# Antibody substitutions against a bacterial nucleotidyl transferase domain

The target is a bacterial polymerase nucleotidyl transferase domain-containing protein. Its site spans helices, strands and loops, mixing aromatic and aliphatic side chains with charged ones.

Target sequence: MGGDVLLHDLDELRRRLAPHVGRARKVVAFGSVARGEADEWSDLDLLIVTDTALPFFERFREFAGIYNVWPRVDLLIYTPEELERMVAEQRPIVVRALGEGVVLHEA

Starting antibody Fv: VH: QVQLQESGPGLVKPSQTLSLTCSFSGFSIDSENYFGGWIRQPSGKGLEWLAYIDYNDETEYNPSLKSRLTISKDTSKNQVSLKITSVTAADTAVYFCARVKALLIDYWGQGTLVTVSS VL: DIQMTQSTSSLSASVGDRVTITCRASQRIDKILAWYQQKPGKAVKLLIYYASNLQSGVPSRFSGSGSGTDYTLTISSLQQEDFATYFCQQTGSSLWTFGQGTKLEIK

Folding the sequences together gives this model.
């Protein structure tokens, strides 16, 4: 994926992700991408908010095409209702992602 | 370093309940991106997943075994447990616990042999 | 149910050989497939995820490829420590299924 690290070029990252995230309400990058510290070995940590009746494990199949954009992807895929609950419960990873994350997609 | 350790009875009589516990160290099972799961391997046979439990205590079971399985989580002990009721000789296997992240089993326990014998 | 078939149950090779192990899905799985290494008395080890992504700490002589229903694991130069059984697994549904395994025996 090029000499320039894709994870530093958020406009290009958004363009590359677009075919794979269109059904989501919101996609937020967190971790090293959000901190501006990513390199070619970094994980792409994504929080994805989507309407779905699927069990958690089946949700990943709807977004697995993201592995065509970046090989080391961690996906957290929640419904709006689940996310609201997790925020109310102060779940650390969700609070951090929403607080310091970078929005890559919002419908 | 992540470690998973199964604990089980070794020998169980037919018709009894088999109880297994997995202790996790090096990470917390009370986290949004890790699940606990169980897989077994009968002697000389392939691997068969049994169950997993997610961050929200929602469970999924192998449909062929669902009526006999219960998976549970004790976050205060950092443990995941599995019960199999009404065991038969067909339940003789090595039982593995697993850490699941997204679509991956990124860590497995060493396995514990359970033999169902009269 | 998605059935995973490894048509070869046992394979013999010498140190230094290039070895390929195949896995076929009963329907398209869109690269949502992992490879595992199992050695007697040791914990199972994840090698490859999303058909071709190398897990951290796995030697670069291991690689994966494939799409649709047909997938391969390749060891480019077989080492003594690669004696093991290798399993594929589809990872995209609540009913996870494994291939039967291929035992790699070193001559």
């Amino acid at each position: 994926m090029g000499g320039d690290v894709l994870l530093h070029d958020l406009d290009e990252l958004r363009r590359r992700l677009a075919p794979h995230v269109g059904r989501a309400r919101k996609v937020v990058a967190f971790g090293s991408v959000a901190r501006g510290e990513a390199d070619e070995w970094s994980d792409l940590d994504l929080l994805i908010v989507t309407d779905t009746a699927l069990p958690f494990f089946e949700r990943f199949r709807e977004f697995a095409g993201i592995y065509n954009v970046w090989p080391r992807v961690d996906l957290l895929i929640y419904t709006p209702e689940e996310l609201e609950r997790m925020v109310a419960e102060q779940r650390p990873i969700v609070v951090r992602a929403l607080g310091e994350g970078v929005v890559l997609h919002e419908a | 370093q992540v470690q998973l350790q199964e604990s089980g009875p070794g020998l169980v009589k037919p018709s009894q309940t088999l109880s297994l516990t997995c202790s996790f160290s090096g990470f917390s099972i009370d986290s949004e991106n890790y699940f606990g799961g169980w897989i077994r391997q009968p002697s000389g046979k392939g691997l068969e997943w049994l169950a997993y439990i997610d961050y929200n205590d929602e469970t999924e079971y192998n449909p062929s075994l669902k009526s006999r399985l219960t998976i549970s989580k004790d976050t205060s002990k950092n443990q995941v447990s599995l019960k199999i009721t009404s065991v038969t000789a067909a339940d003789t296997a090595v039982y593995f616990c697993a850490r699941v992240k997204a679509l991956l089993i990124d860590y497995w326990g060493q396995g514990t042999l359970v033999t169902v014998s009269s | 149910d998605i059935q995973m078939t490894q048509s070869t149950s046992s394979l013999s090779a010498s140190v230094g050989d290039r070895v390929t192990i195949t896995c076929r899905a009963s329907q398209r799985i869109d690269k949502i497939l992992a490879w595992y290494q199992q050695k007697p008395g040791k914990a199972v080890k994840l090698l490859i995820y999303y058909a071709s992504n190398l897990q951290s700490g796995v030697p670069s002589r291991f690689s994966g490829s494939g799409s649709g229903t047909d997938y391969t694991l390749t060891i480019s130069s077989l080492q003594q420590e690669d004696f093991a059984t290798y399993f594929c697994q589809q990872t995209g549904s609540s009913l996870w299924t494994f291939g039967q395994g291929t035992k790699l025996e070193i001559k």

All structures, and every judgment of stronger, weaker or unchanged binding, are computed rather than measured. Numbering is sequential along each chain. Each trial modifies the reference, meaning the best design so far.

## Trial 1

Q: Would the heavy-chain S31N variant be preferred over the starting design for engaging the target?

A: No; neither is predicted to bind better. In CDR-H1, serine makes no steady contact, and asparagine only grazes target R91. The start remains the reference.

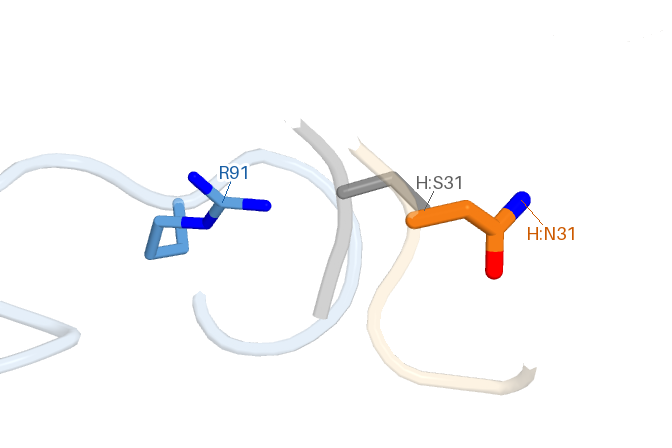
Heavy-chain S31N near target R91, with the old side chain gray, the new one orange and the target blue. These views use one predicted model apiece and draw its polar contacts as dashes; a bond that most other predictions lack is treated as absent in the text.

## Trial 2

Q: What is the verdict on light-chain N53Y+G92Q: tighter, looser or the same binding?

A: The same, by prediction. Tyrosine in CDR-L2 turns glancing contact with target Y67 and P71 into packing and hydrogen-bonds to the Y67 backbone. CDR-L3 position 92 keeps its backbone hydrogen bond to target R61. The added contacts bring no clear benefit, and the reference stays.

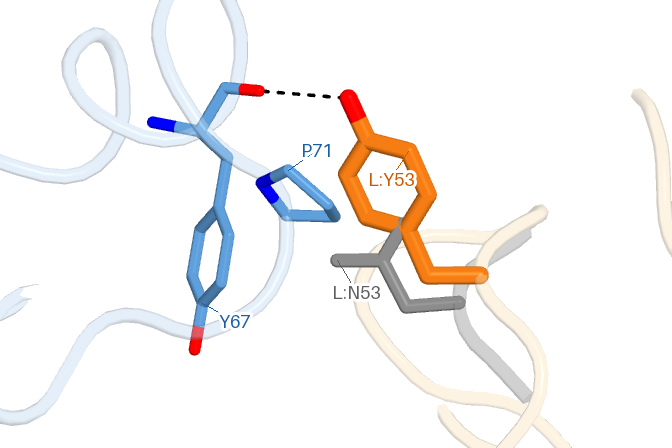
Light-chain N53Y beside target Y67 and P71.

## Trial 3

Q: Does heavy-chain Y52W+A102R make the association less stable?

A: Yes, the modelled association weakens. CDR-H2 position 52 rests against target F57 with either ring. In CDR-H3, arginine gains packing with target V73 and a salt bridge to D74, but gives up alanine's contact with F60. A charge may be costly beside this hydrophobic patch, though either substitution could be responsible. Neither is kept.

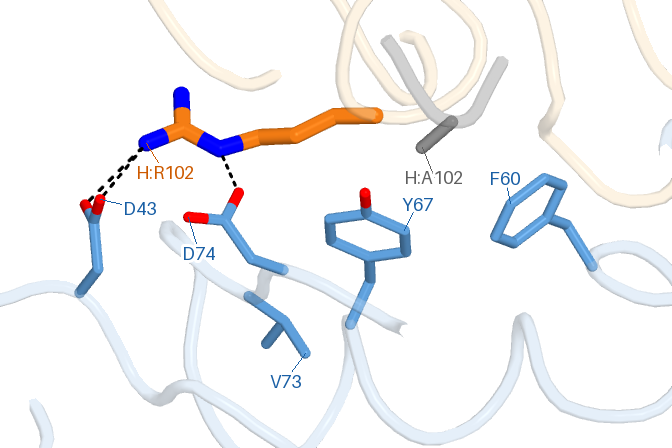
Heavy-chain A102R among target D43, F60, Y67, V73 and D74.

## Trial 4

Q: Does heavy-chain N33L reduce binding to the target?

A: No, it increases predicted binding. The CDR-H1 asparagine only skims target L76 and I93, whereas leucine settles against D74 and L76. A nonpolar side chain probably suits this largely aliphatic surface better than an amide, which must shed water to be buried. This variant becomes the reference.

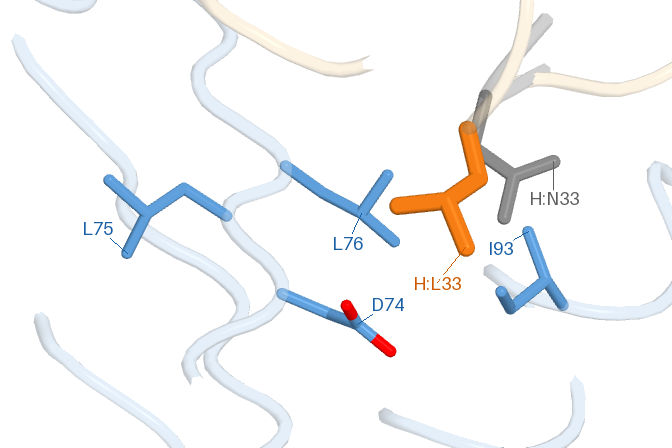
Heavy-chain N33L with target D74, L75, L76 and I93.

## Trial 5

Q: Does light-chain N53L+T91S compromise binding relative to the reference?

A: No, it is a predicted improvement. In CDR-L2, leucine covers target Y67 as well as P71, which asparagine already contacts. CDR-L3 position 91 keeps its backbone hydrogen bond to target R61, and light-chain G92 gains one. The nonpolar packing may help, but tyrosine reaches the same residues in trial 2 without a gain, so the cause is unresolved. Both substitutions carry forward.

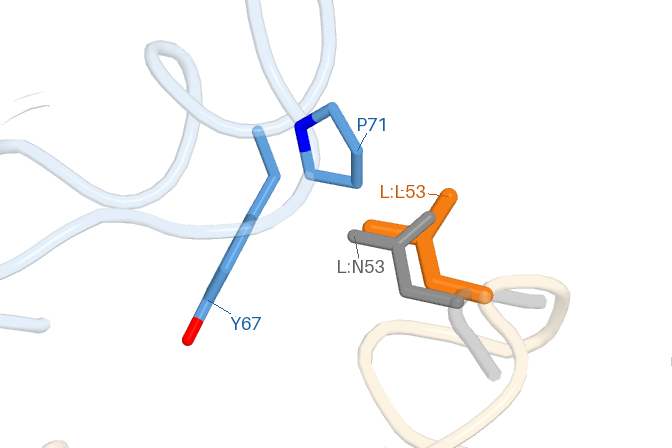
Light-chain N53L beside target Y67 and P71.

## Trial 6

Q: Would heavy-chain A102Q+L104W be preferred over the reference?

A: Yes, it is expected to bind better. In CDR-H3, glutamine retains alanine's contact with target F60, adds packing against L75, and hydrogen-bonds to Y67 and the backbones of V73 and L75. Tryptophan lies against target Y67 and hydrogen-bonds to it, where leucine hardly reaches.

A neutral amide satisfying strand backbone groups and a broad ring covering tyrosine plausibly outweigh the backbone bonds that light-chain S91 and G92 lose to target R61. The substitutions share the credit, and both join the reference.

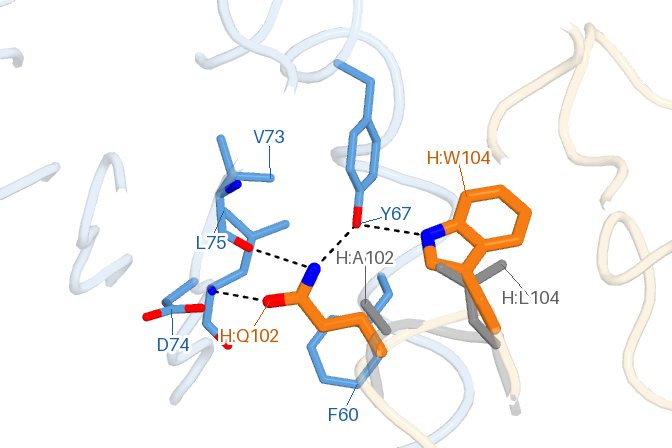
Heavy-chain A102Q+L104W with target F60, Y67, V73, D74 and L75.

## Trial 7

Q: Is binding tighter, looser or the same with light-chain I32L?

A: The same, as modelled. Isoleucine in CDR-L1 contacts target R61 and A64, while leucine keeps only R61, suggesting that this A64 contact is dispensable. The reference keeps isoleucine.

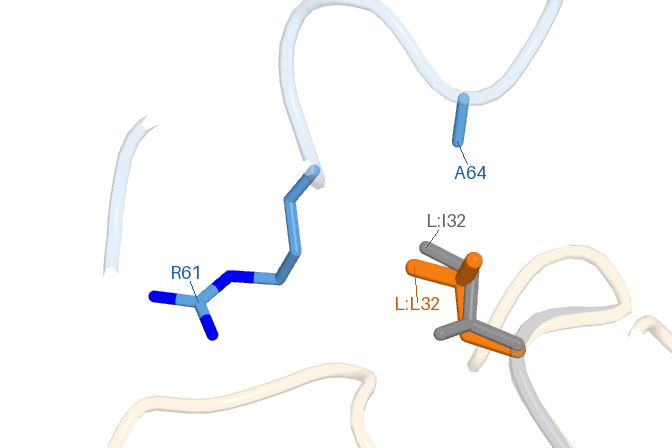
Light-chain I32L near target R61 and A64.

## Trial 8

Q: Does heavy-chain T59V destabilize the association?

A: No, computed stability is about the same. Both residues merely brush target F57 from CDR-H2, so exchanging a hydroxyl for a methyl probably matters little. The reference is unchanged.

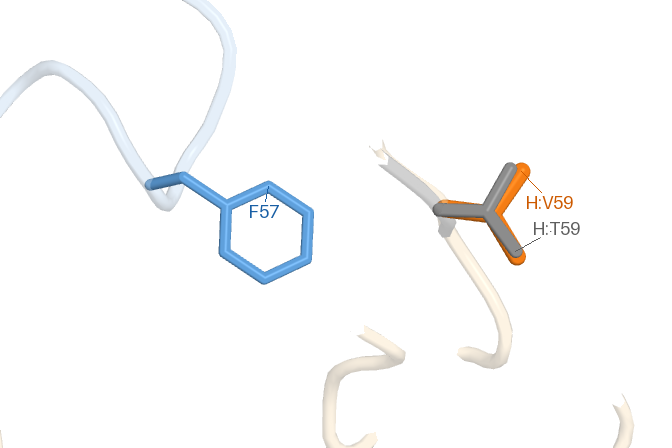
Heavy-chain T59V near target F57.

## Trial 9

Q: Does light-chain S93G reduce binding?

A: No, predicted binding holds. This CDR-L3 position hydrogen-bonds to target R61 through its backbone, which glycine can do too. Light-chain S94 loses its hydrogen bond to target E58 at no evident cost. The reference keeps serine.

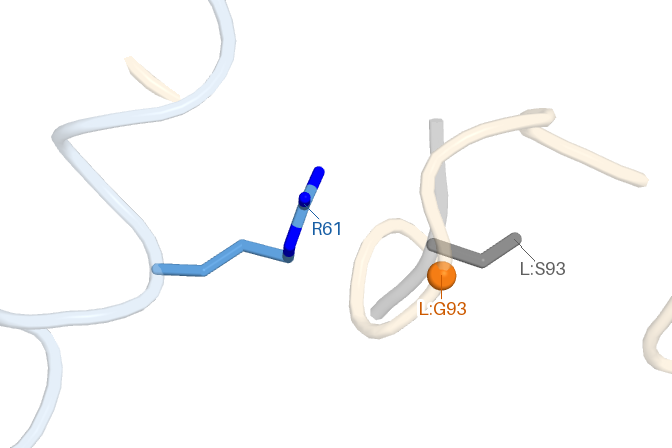
Light-chain S93G beside target R61.

## Trial 10

Q: Does heavy-chain Y52I+E58Y compromise binding?

A: No, it is predicted to match the reference. In CDR-H2, isoleucine preserves the packing against target F57. The new tyrosine meets target P55 and F57, where glutamate only grazes F56 and F57. Losses elsewhere, including heavy-chain Y55's contact with target F56, may offset this. Neither substitution is kept.

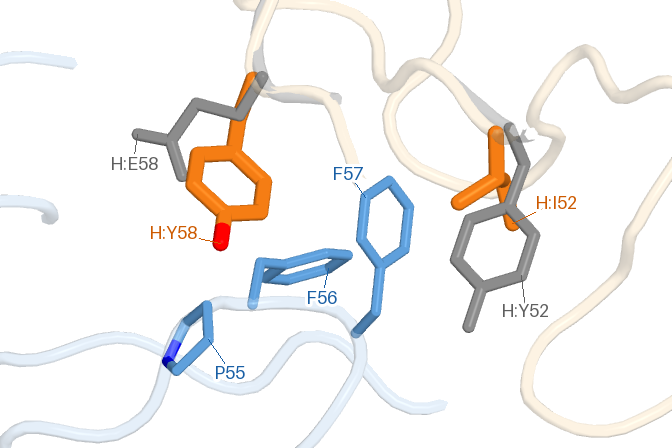
Heavy-chain Y52I+E58Y with target P55, F56 and F57.

## Trial 11

Q: Would heavy-chain D30A+Y55R be preferred over the reference?

A: No; neither design is expected to bind better. Alanine removes a CDR-H1 salt bridge to target R91. In CDR-H2, arginine abandons tyrosine's packing against target F56, Y78 and M86 and brings a like charge near R91. Although heavy-chain E32 gains a hydrogen bond to target Y78, the contacts do not explain this tolerance. The reference stands.

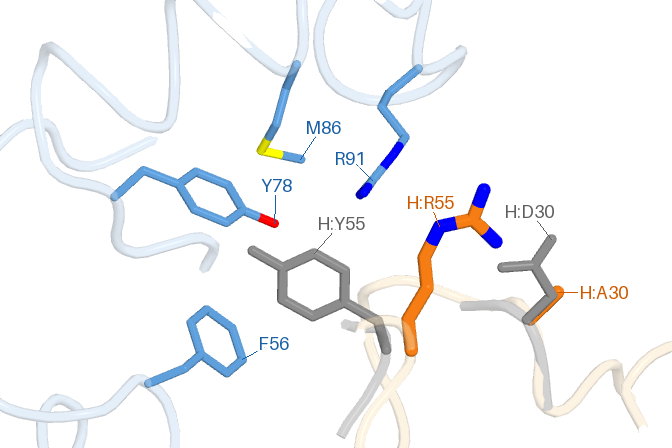
Heavy-chain D30A+Y55R with target F56, Y78, M86 and R91.

## Trial 12

Q: What is the verdict on heavy-chain L33D + light-chain Y50N: tighter, looser or the same?

A: Much looser, by prediction. Aspartate in CDR-H1 loses leucine's packing against target D74 and I93, and only skims L76 and I93. Asparagine in CDR-L2 keeps contact with target Y67 and a hydrogen bond to N68, but loses tyrosine's packing against A64 and N68. Heavy-chain W104 also loses its hydrogen bond to target Y67.

Lost nonpolar coverage and a carboxylate near acidic target D74 are plausible causes, but their shares cannot be separated. Both substitutions are dropped.

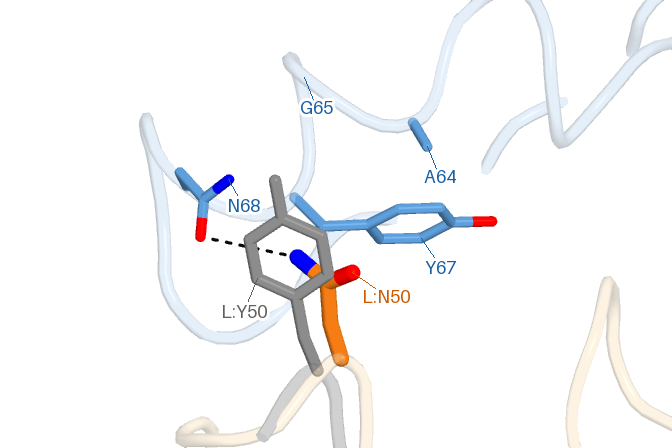
Light-chain Y50N with target A64, G65, Y67 and N68.

## Trial 13

Q: Does heavy-chain E58M + light-chain S94Y make the association less stable?

A: No, modelled stability is about the same. Methionine, like glutamate, stays at the fringe of target F57. In CDR-L3, tyrosine trades serine's hydrogen bond to target E58 for faint contact with E58 and R61, again suggesting that this bond matters little. The reference stays.

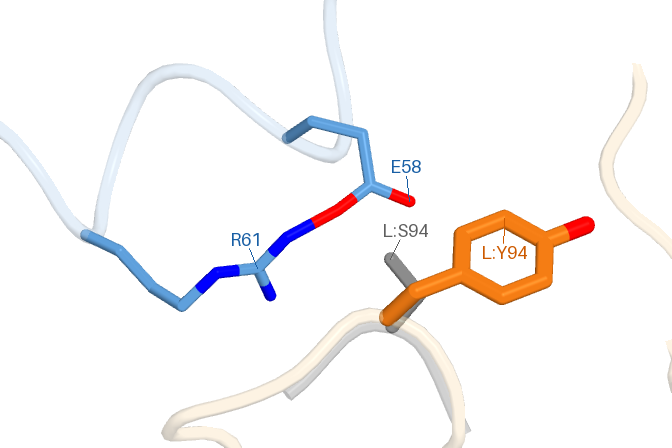
Light-chain S94Y near target E58 and R61.

## Trial 14

Q: Does heavy-chain E58S reduce binding?

A: No, computed binding holds. Glutamate scarcely reaches target F56 and F57, and serine only brushes F57, so this CDR-H2 charge appears unnecessary. The substitution is not carried forward.

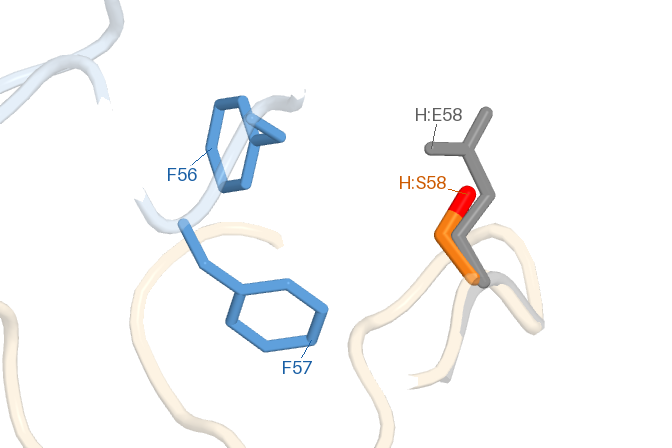
Heavy-chain E58S near target F56 and F57.

## Trial 15

Q: Does heavy-chain Y52H+K101R compromise binding relative to the reference?

A: No, the two are predicted to be about level. Histidine maintains CDR-H2 packing against target F57. In CDR-H3, arginine preserves lysine's salt bridge to target D74 and adds a hydrogen bond to the V73 backbone. Each seems to fill its predecessor's role, and the reference is retained.

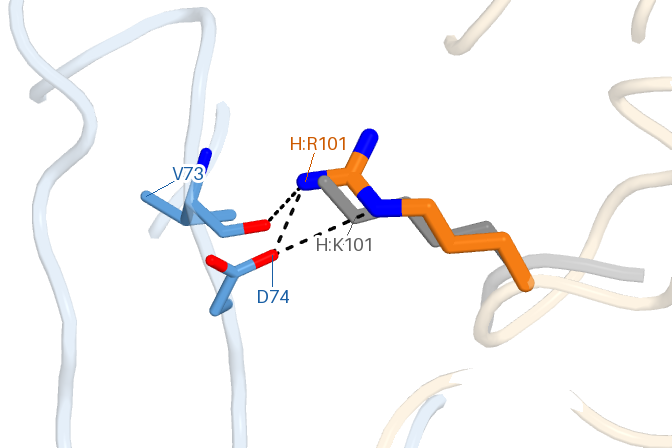
Heavy-chain K101R beside target V73 and D74.

## The best design

The best design of the series comes from trial 6 and carries heavy-chain N33L+A102Q+L104W with light-chain N53L+T91S. It is predicted to bind far better than the start, and its interface is modelled with confidence.

Final sequence: VH: QVQLQESGPGLVKPSQTLSLTCSFSGFSIDSELYFGGWIRQPSGKGLEWLAYIDYNDETEYNPSLKSRLTISKDTSKNQVSLKITSVTAADTAVYFCARVKQLWIDYWGQGTLVTVSS VL: DIQMTQSTSSLSASVGDRVTITCRASQRIDKILAWYQQKPGKAVKLLIYYASLLQSGVPSRFSGSGSGTDYTLTISSLQQEDFATYFCQQSGSSLWTFGQGTKLEIK

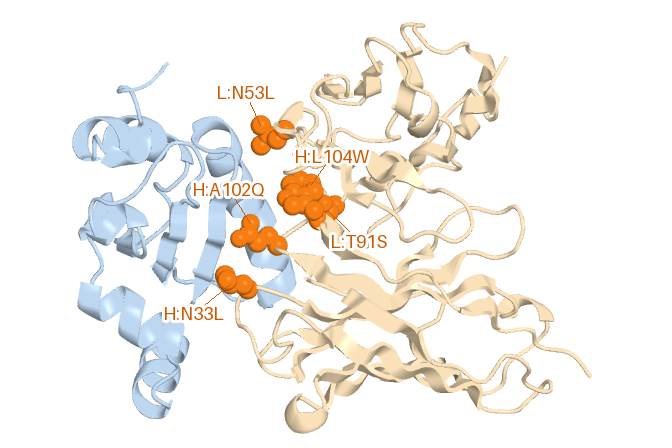
The whole final complex, with the target pale blue, the binder pale orange and side chains that differ from the start as orange spheres.

## What this target wants

The predictions favor nonpolar leucine at heavy-chain 33, near target D74, L76 and I93; this is the only gain traced to a single substitution. In heavy-chain CDR-H3, they favor neutral, hydrogen-bonding Q102 against the target strand, paired with aromatic W104 against target Y67. Either lysine or arginine at heavy-chain 101 can partner target D74.

In the favored design, light-chain Y49, Y50 and L53 also surround target Y67, with L53 supported only in combination with light-chain S91. Heavy-chain F35, Y52 and L103 cover the patch formed by target F56, F57 and F60. Heavy-chain 31, 58 and 59 and light-chain 32, 93 and 94 accept the substitutions tried without clear effect.

The predictions disfavor the pairs that put a charge at heavy-chain 33 while removing the ring at light-chain 50, or a charge at heavy-chain 102 while enlarging heavy-chain 52. They favor keeping the target's hydrophobic patches covered, and an added salt bridge or hydrogen bond does not by itself promise tighter modelled binding.